A binder for this site has to handle mixed chemistry: exposed aromatic and aliphatic side chains lie among charged residues and backbone groups that need hydrogen-bond partners. The target was a DUF3024 domain-containing protein from Desulfuromonas, possibly a single domain of it, and the binder was a helical minibinder of 70 residues.

Target sequence: MAFSEFELKRIDKVIGGLCREKTPDTLRDRLRYDYLVRDNEVFITEIRPHWKDPQKKTETGVARLIYVSDQQLWTLYWQRVNLQWVPYESHFEDRVLDALIKEVNKDAFGVFFG

Starting binder: DARRERYEYYIEELEELFDRLGLDDEERERLFDALAANPNGRYAKYLYQMLLEGDDPAEAYRAFKEMLRQ

The two are predicted to dock like this:
Amino acid sequence: MAFSEFELKRIDKVIGGLCREKTPDTLRDRLRYDYLVRDNEVFITEIRPHWKDPQKKTETGVARLIYVSDQQLWTLYWQRVNLQWVPYESHFEDRVLDALIKEVNKDAFGVFFG
Amino acid sequence: DARRERYEYYIEELEELFDRLGLDDEERERLFDALAANPNGRYAKYLYQMLLEGDDPAEAYRAFKEMLRQ
């Protein structure tokens, strides 16, 4: 089941807010953060110019959040060097999206932003 | 230090990168030190992604080294 319009607004406020806060104003052409929604999943991405074609952009994973609707839980993943998504074991699930986004922002283990 | 110790979690992925690039022992050490400067594996992820996006590993590696100099 896809997110409702109301849920999408909350996602933009919380996750979009984090992306906007992390994006450096003076380097926006070279580095920005954004999110995209696919079904019940939200990906936070880092966006940079493509290394081979400067007219193109490339995206690198930062965080992946999956909403499990039958359990009413958000789940949080980080991306390894080989681009595999793995559970963020320190705080894998929460009913409250904000709690997981605080974990991403705090980045206590340096696995999201570094 | 803590940054180098954290990078040990990625040792298998790093060895895969080194093998793809055909690096000798000195180059492997230099690349490992450069990647360990970022404990979340950010630069290692960039290199992995550049190798997937390009057709020529040597070209991707040269571009990666230039990126690190900035």
């Amino acid at each position: 089941m896809a997110f409702s319009e109301f849920e999408l607004k909350r996602i933009d406020k919380v996750i979009g807010g984090l992306c906007r806060e992390k994006t450096p104003d003076t380097l926006r052409d070279r580095l920005r953060y954004d999110y995209l929604v696919r079904d019940n999943e939200v990906f936070i991405t880092e966006i940079r110019p493509h290394w081979k074609d400067p007219q193109k952009k490339t995206e690198t994973g930062v965080a992946r959040l999956i909403y499990v609707s039958d359990q009413q839980l958000w789940t949080l993943y980080w991306q390894r060097v080989n681009l595999q998504w793995v559970p963020y074991e320190s705080h894998f699930e929460d009913r409250v999206l904000d709690a997981l986004i605080k974990e991403v922002n705090k980045d206590a283990f340096g696995v999201f932003f570094g | 230090d803590a940054r180098r110790e954290r990078y040990e979690y990625y040792i298998e992925e790093l060895e895969e990168l080194f093998d793809r690039l055909g690096l000798d022992d000195e180059e492997r050490e230099r690349l490992f030190d450069a990647l360990a400067a970022n404990p979340n594996g950010r630069y290692a992820k960039y290199l992995y992604q550049m190798l997937l996006e390009g057709d020529d590993p040597a070209e991707a590696y040269r571009a990666f080294k230039e990126m690190l100099r900035q």

All structures and binding changes described here came from computational prediction, with nothing measured. In the starting model, the binder's first helix lay against target R80, V81 and F109, its third helix crossed the strands bearing E46 and T60, and its fourth met W51. Mutations always refer to the binder, and each variant was built on, and compared with, the best design so far.

The first variant, Y to E at position 48 with E to P at position 59, ranked far lower. Y48 in the third helix had rested on target V81 and N82, while E59 in the fourth lay against W51 and formed a salt bridge with K52. No reliable pose emerged. A charge beside valine and a proline in a helix were both plausible liabilities.

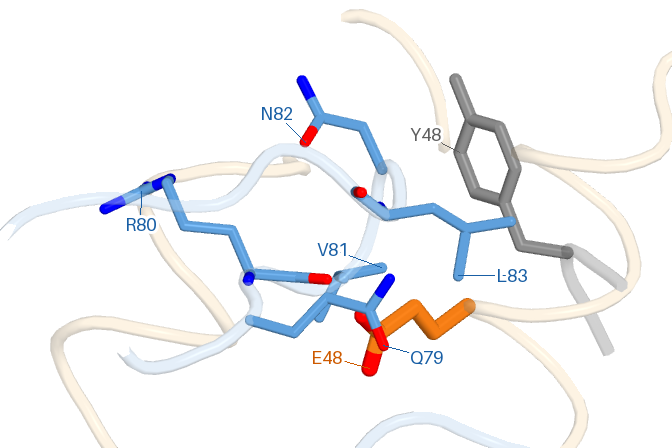
Y to E at position 48, overlaid on the earlier pose near target V81 and N82, with the old side chain gray, the new one orange and target residues blue. In every panel, a dashed line is a polar contact in that particular model; some don't hold up in repeat predictions, and the text doesn't count them.

A to I at position 44 together with M to F at position 50 was predicted to be deleterious. These third-helix residues kept their respective target partners, V81 and W51, and F50 added a backbone hydrogen bond to W51. Binder Y46 lost touch with T60, however, so the extra bulk may have disturbed how the helix sat.

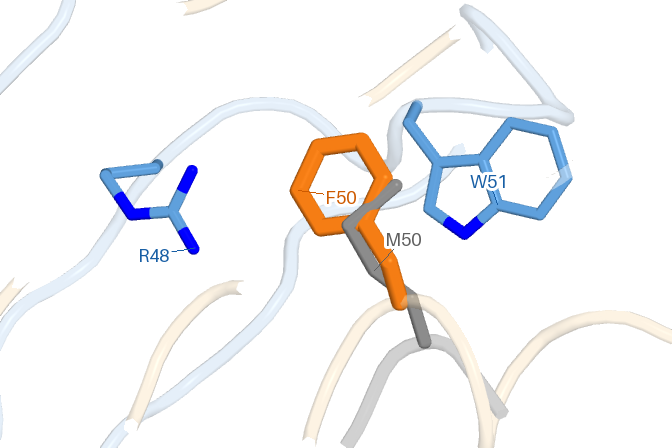
M to F at position 50, with target R48 and W51.

Y to Q at position 9 ranked higher and became the best design so far. In the first helix, tyrosine had reached target R80 through a backbone hydrogen bond, whereas glutamine both hydrogen-bonded to R80 and lay against it. A flexible amide that can accept a hydrogen bond is a reasonable partner for arginine. Binder R42 also gained contact with G114, and E53 with H50.

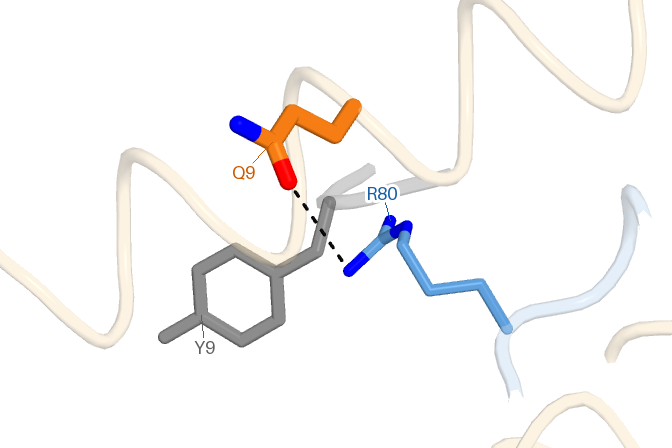
Y to Q at position 9 beside target R80, with the old binder overlaid on the new pose.

Combining R to Y at position 6 with M to R at position 50 was strongly disfavored by the calculation. R6 had only grazed target W78, R80 and F109, while M50 had rested on W51. The variant could not be placed with confidence, leaving no contacts from which to apportion blame.

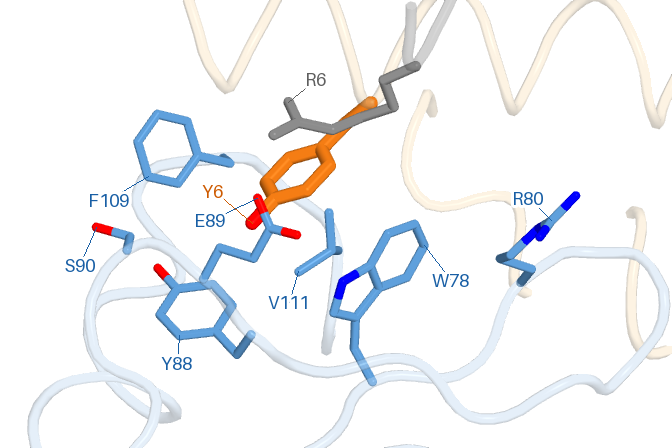
R to Y at position 6, with target W78, R80, F109 and V111.

M to F at position 67 ranked lower. The fourth-helix methionine had scarcely reached target R48, and phenylalanine made fuller contact. Binder Y46, though, lost its hydrogen bond and packing with target E46, which suggested that the new contact came at the expense of a more useful one.

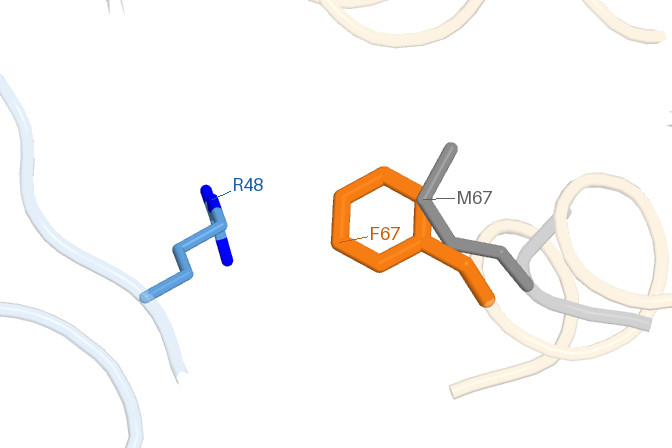
M to F at position 67, next to target R48.

The calculation strongly disfavored R to I at position 42. Near the start of the third helix, arginine had formed a salt bridge with target E46 and touched G114. Isoleucine merely brushed E46 and F113, and binder Q9 let go of R80. A charge pair had apparently been surrendered with little packing in return.

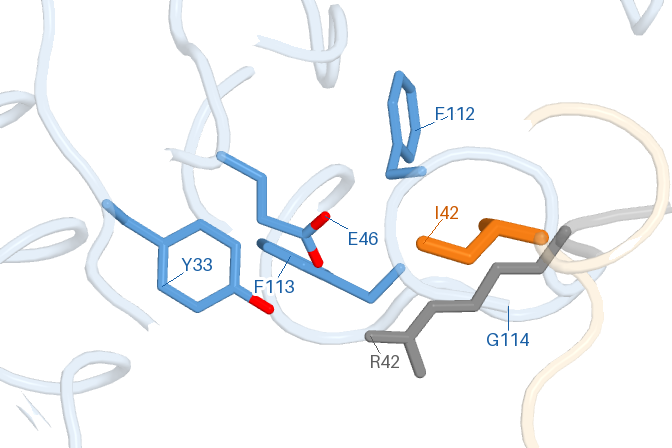
R to I at position 42, with target E46, F113 and G114.

Pairing R to I at position 42 with E to D at position 53 was predicted to be deleterious. Here I42 settled against target E46 and T60, still without a salt bridge. E53 in the third helix had touched H50 and hydrogen-bonded to W51 and T58, but aspartate, one carbon shorter, only rested on W51. The contacts did not clearly explain why the pair lost less than I42 alone.

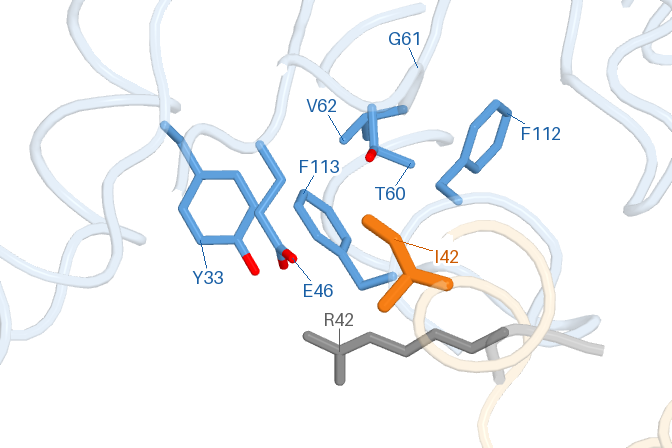
R to I at position 42, with target E46, T60 and F112.

With E to D at position 53 and M to F at position 67, the design ranked much lower. D53 hardly reached target H50 and W51, and the glutamate's hydrogen bonds were gone. F67 again leaned on R48 while binder Y46 again lost target E46. Binder R42 also ended up near R48, a potentially repulsive meeting of positive charges.

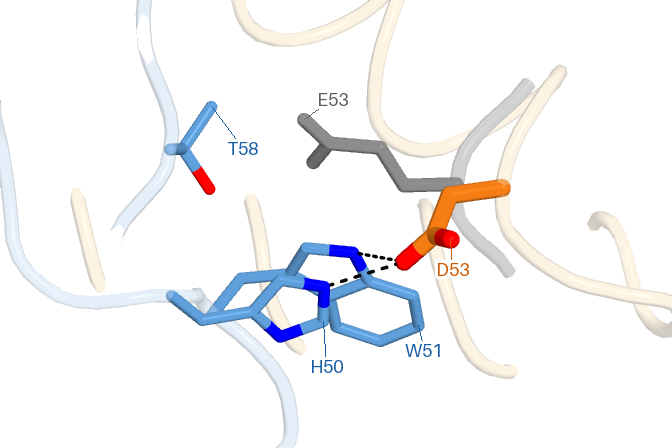
E to D at position 53, with target H50, W51 and T58.

A to I at position 44 plus M to R at position 50 was predicted to be strongly deleterious. I44 touched target V81 just as alanine had, but R50 left W51 for T58. Binder Q9 lost R80, and R42 approached the like-charged R48. Giving up nonpolar cover on the tryptophan probably contributed.

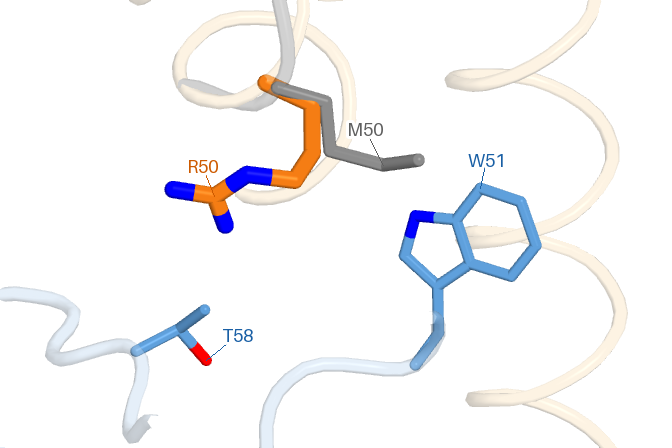
M to R at position 50, with target W51 and T58.

The variant carrying R to G at position 42 and Y to N at position 48 ranked far lower. Glycine could not keep the salt bridge to target E46. Y48 had covered V81, N82 and L83, whereas asparagine touched L83 and hydrogen-bonded to the V81 backbone. The binder shifted and its Y46 lost target E46, consistent with the removal of supports on both sides.

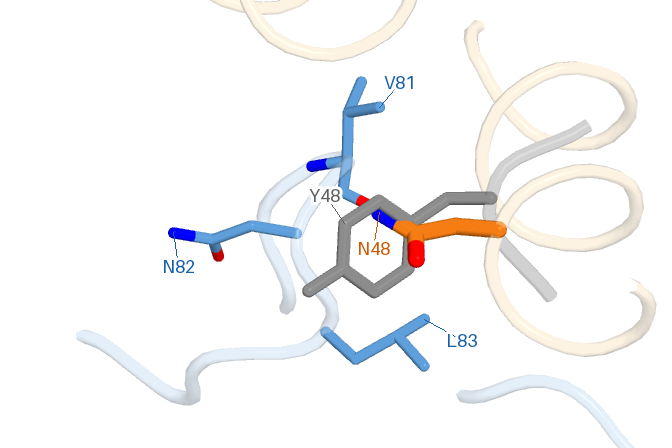
Y to N at position 48, with target V81, N82 and L83.

On its own, M to R at position 50 was disfavored by the calculation. Arginine again abandoned target W51, this time barely reaching T58. New hydrogen bonds from binder R6 and E13 to the target backbone did not compensate. Methionine's flexible, nonpolar chain seemed the better match for the indole ring.

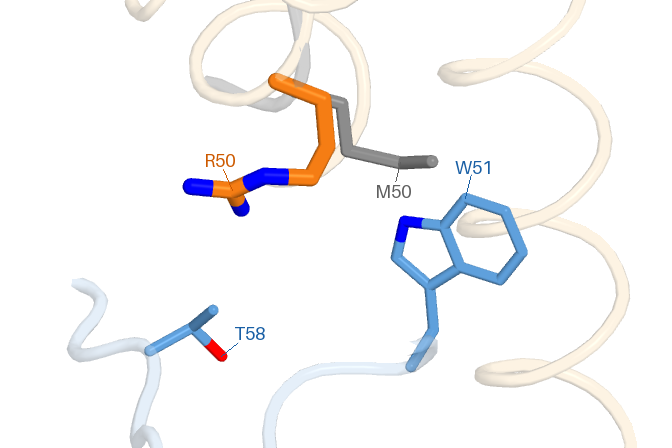
M to R at position 50, shown with target W51 and T58.

E to N at position 53 ranked lower. Glutamate's contact with target H50 and its hydrogen bonds to W51 and T58 disappeared, and asparagine found no lasting partner. Since aspartate had kept the charge yet also lost those bonds, reach probably mattered here.

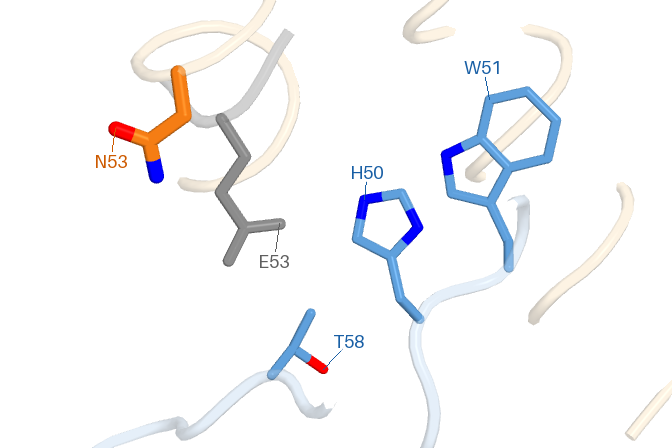
E to N at position 53, with target H50, W51 and T58.

Y to W at position 10 was predicted to be deleterious. This first-helix tyrosine had lain against target V81, but tryptophan made no consistent contact with the target, and binder N40 lost G110. The larger ring may not have fitted in a useful orientation.

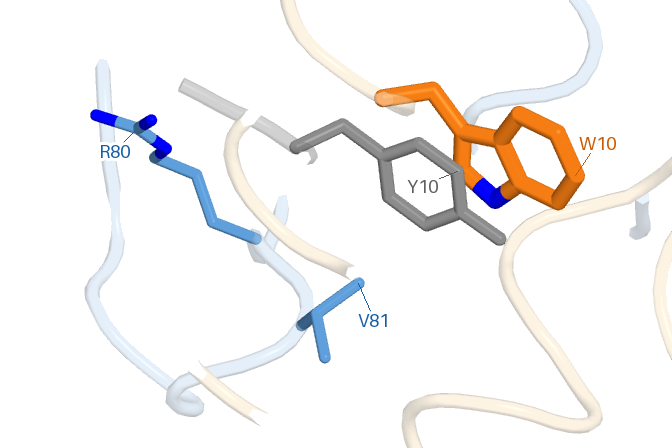
Y to W at position 10, with target R80 and V81.

The calculation disfavored A to M at position 63. Both side chains touched target W51 from the fourth helix, but with methionine, binder A60 lost W51 and E53 lost H50. The longer chain may have held its neighbors away from the target loop.

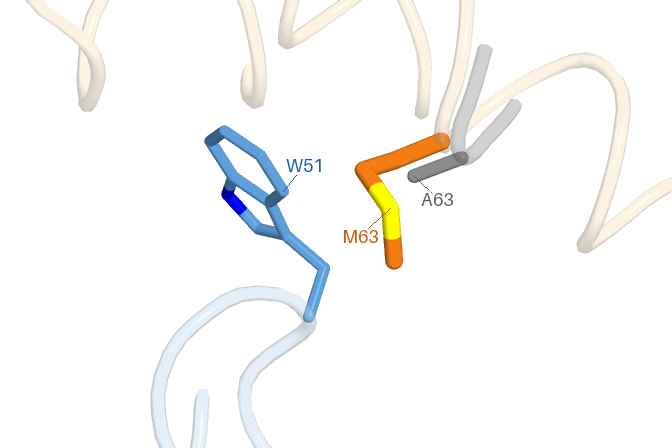
A to M at position 63, against target W51.

G to I at position 41 together with R to I at position 42 was predicted to be beneficial, and both were carried forward. Glycine had scarcely touched target V81, whereas I41 nestled against W78, V81 and V111. I42 gave up the E46 salt bridge and lay on F113 and G114. Binder E13 gained hydrogen bonds to the V81 and N82 backbone, although Q9 lost R80. Because I42 alone had been strongly disfavored, the gain appeared to depend on I41 filling a hydrophobic patch.

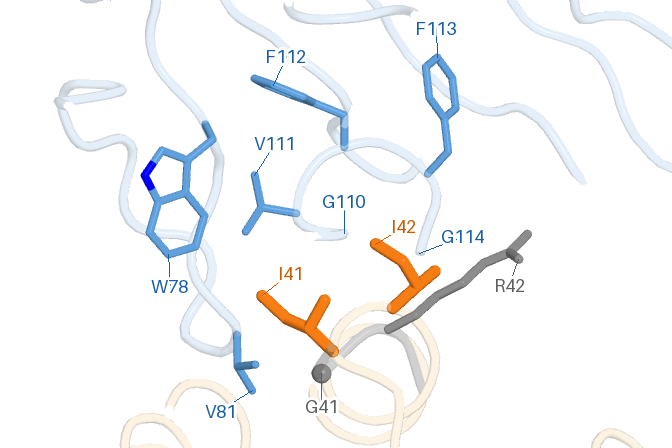
G to I at position 41 and R to I at position 42, with target W78, V81, V111, F113 and G114.

I to A at position 41 then ranked far lower. Alanine retained target V111 but no longer reached W78 or V81. Farther away, binder E53 lost its hydrogen bond to T58 and E59 its salt bridge to K52. This single mutation supported the inference that, alongside I42, position 41 needed substantial nonpolar bulk.

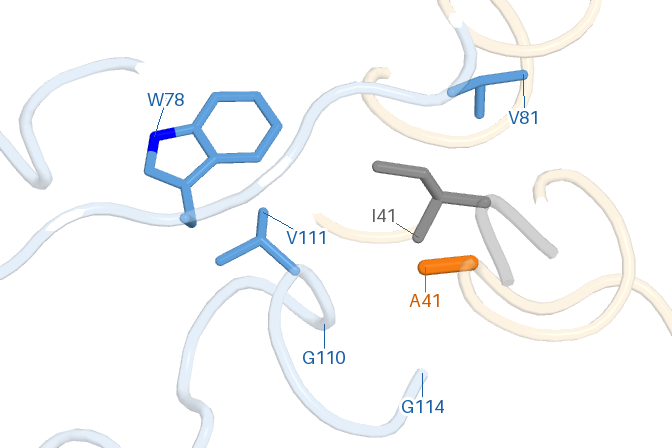
I to A at position 41, with target W78, V81 and V111.

R to Y at position 6 with Y to G at position 10 was favored by the calculation and became the best design so far. R6 had by then been touching target F109 and V111 and hydrogen-bonding to the F109 backbone. Y6 lacked that bond but packed against W78, F109 and V111, a natural setting for an aromatic ring. Y10 had covered W78 and V81, while G10 only skimmed V81. Binder Q9 regained its hydrogen bond to R80, though I41 lost W78 and V81. Removing one ring may have made room for the other, but neither mutation was tested alone.

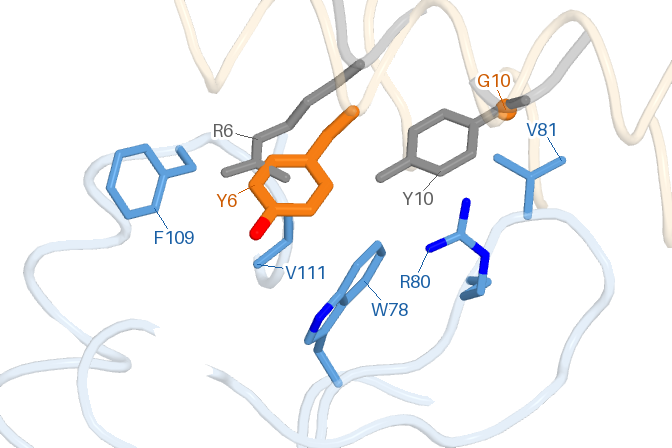
R to Y at position 6 and Y to G at position 10, with target W78, V81, F109 and V111.

E to D at position 13 combined with I to N at position 42 was predicted to be strongly deleterious. In the first helix, D13 kept the salt bridge to target R80 and the hydrogen bond to the V81 backbone, but lost N82. N42 traded packing on F112, F113 and G114 for hydrogen bonds to E46 and the F112 backbone, while binder Y46 lost its own bond to target E46. Shorter reach at 13 and lost nonpolar contact at 42 could each have contributed.

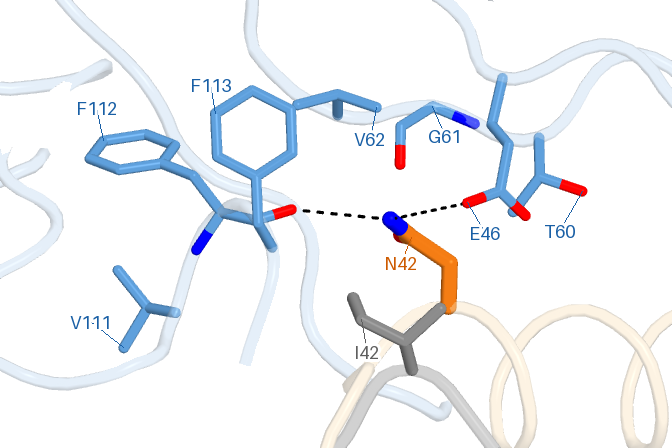
I to N at position 42, with target E46, T60, F112 and F113.

The best design overall therefore carried Y6, Q9, G10, I41 and I42. It ranked far higher than the starting binder, and its interface was predicted with confidence.

Final binder: DARREYYEQGIEELEELFDRLGLDDEERERLFDALAANPNIIYAKYLYQMLLEGDDPAEAYRAFKEMLRQ

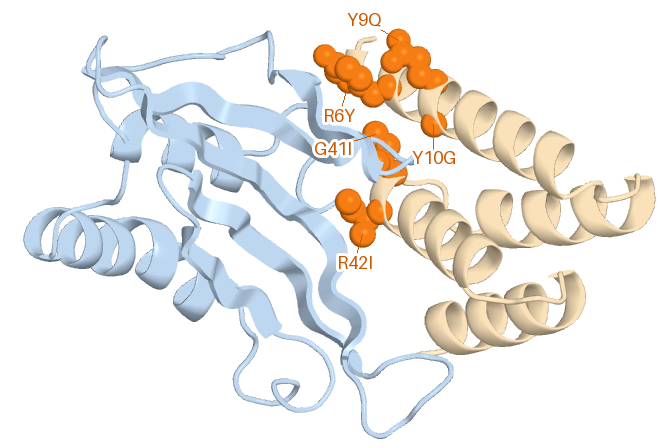
The whole final complex, with the target pale blue, the binder pale orange and side chains that differ from the start as orange spheres.

Taken together, the predictions favored nonpolar cover for the target's W78 and its F109 to G114 stretch. The binder supplied this through an aromatic at position 6, accompanied by glycine at 10, and isoleucines at 41 and 42. Position 42 depended on context: arginine was preferred next to G41, and isoleucine was favored only together with I41.

Around target R80 to N82, the predictions favored glutamine at 9, with glutamate retained at 13 and tyrosine at 48. Binder K45 and Q49 contacted the central strands but were never varied, nor was Y46, whose hydrogen bond to target E46 vanished in several lower-ranked variants. Around target W51, the preferred arrangement was methionine at 50, a small alanine at 63 and a glutamate at 53 long enough to make hydrogen bonds.

The changes to avoid, on these predictions, were shrinking I41, shortening E53, putting arginine at 50, and adding bulk at 10, 63 or 67. Polar replacements for Y48 or I42, aspartate at 13, isoleucine at 44, phenylalanine at 50 and proline at 59 also appeared in disfavored variants, but only in pairs, so their individual costs remained uncertain.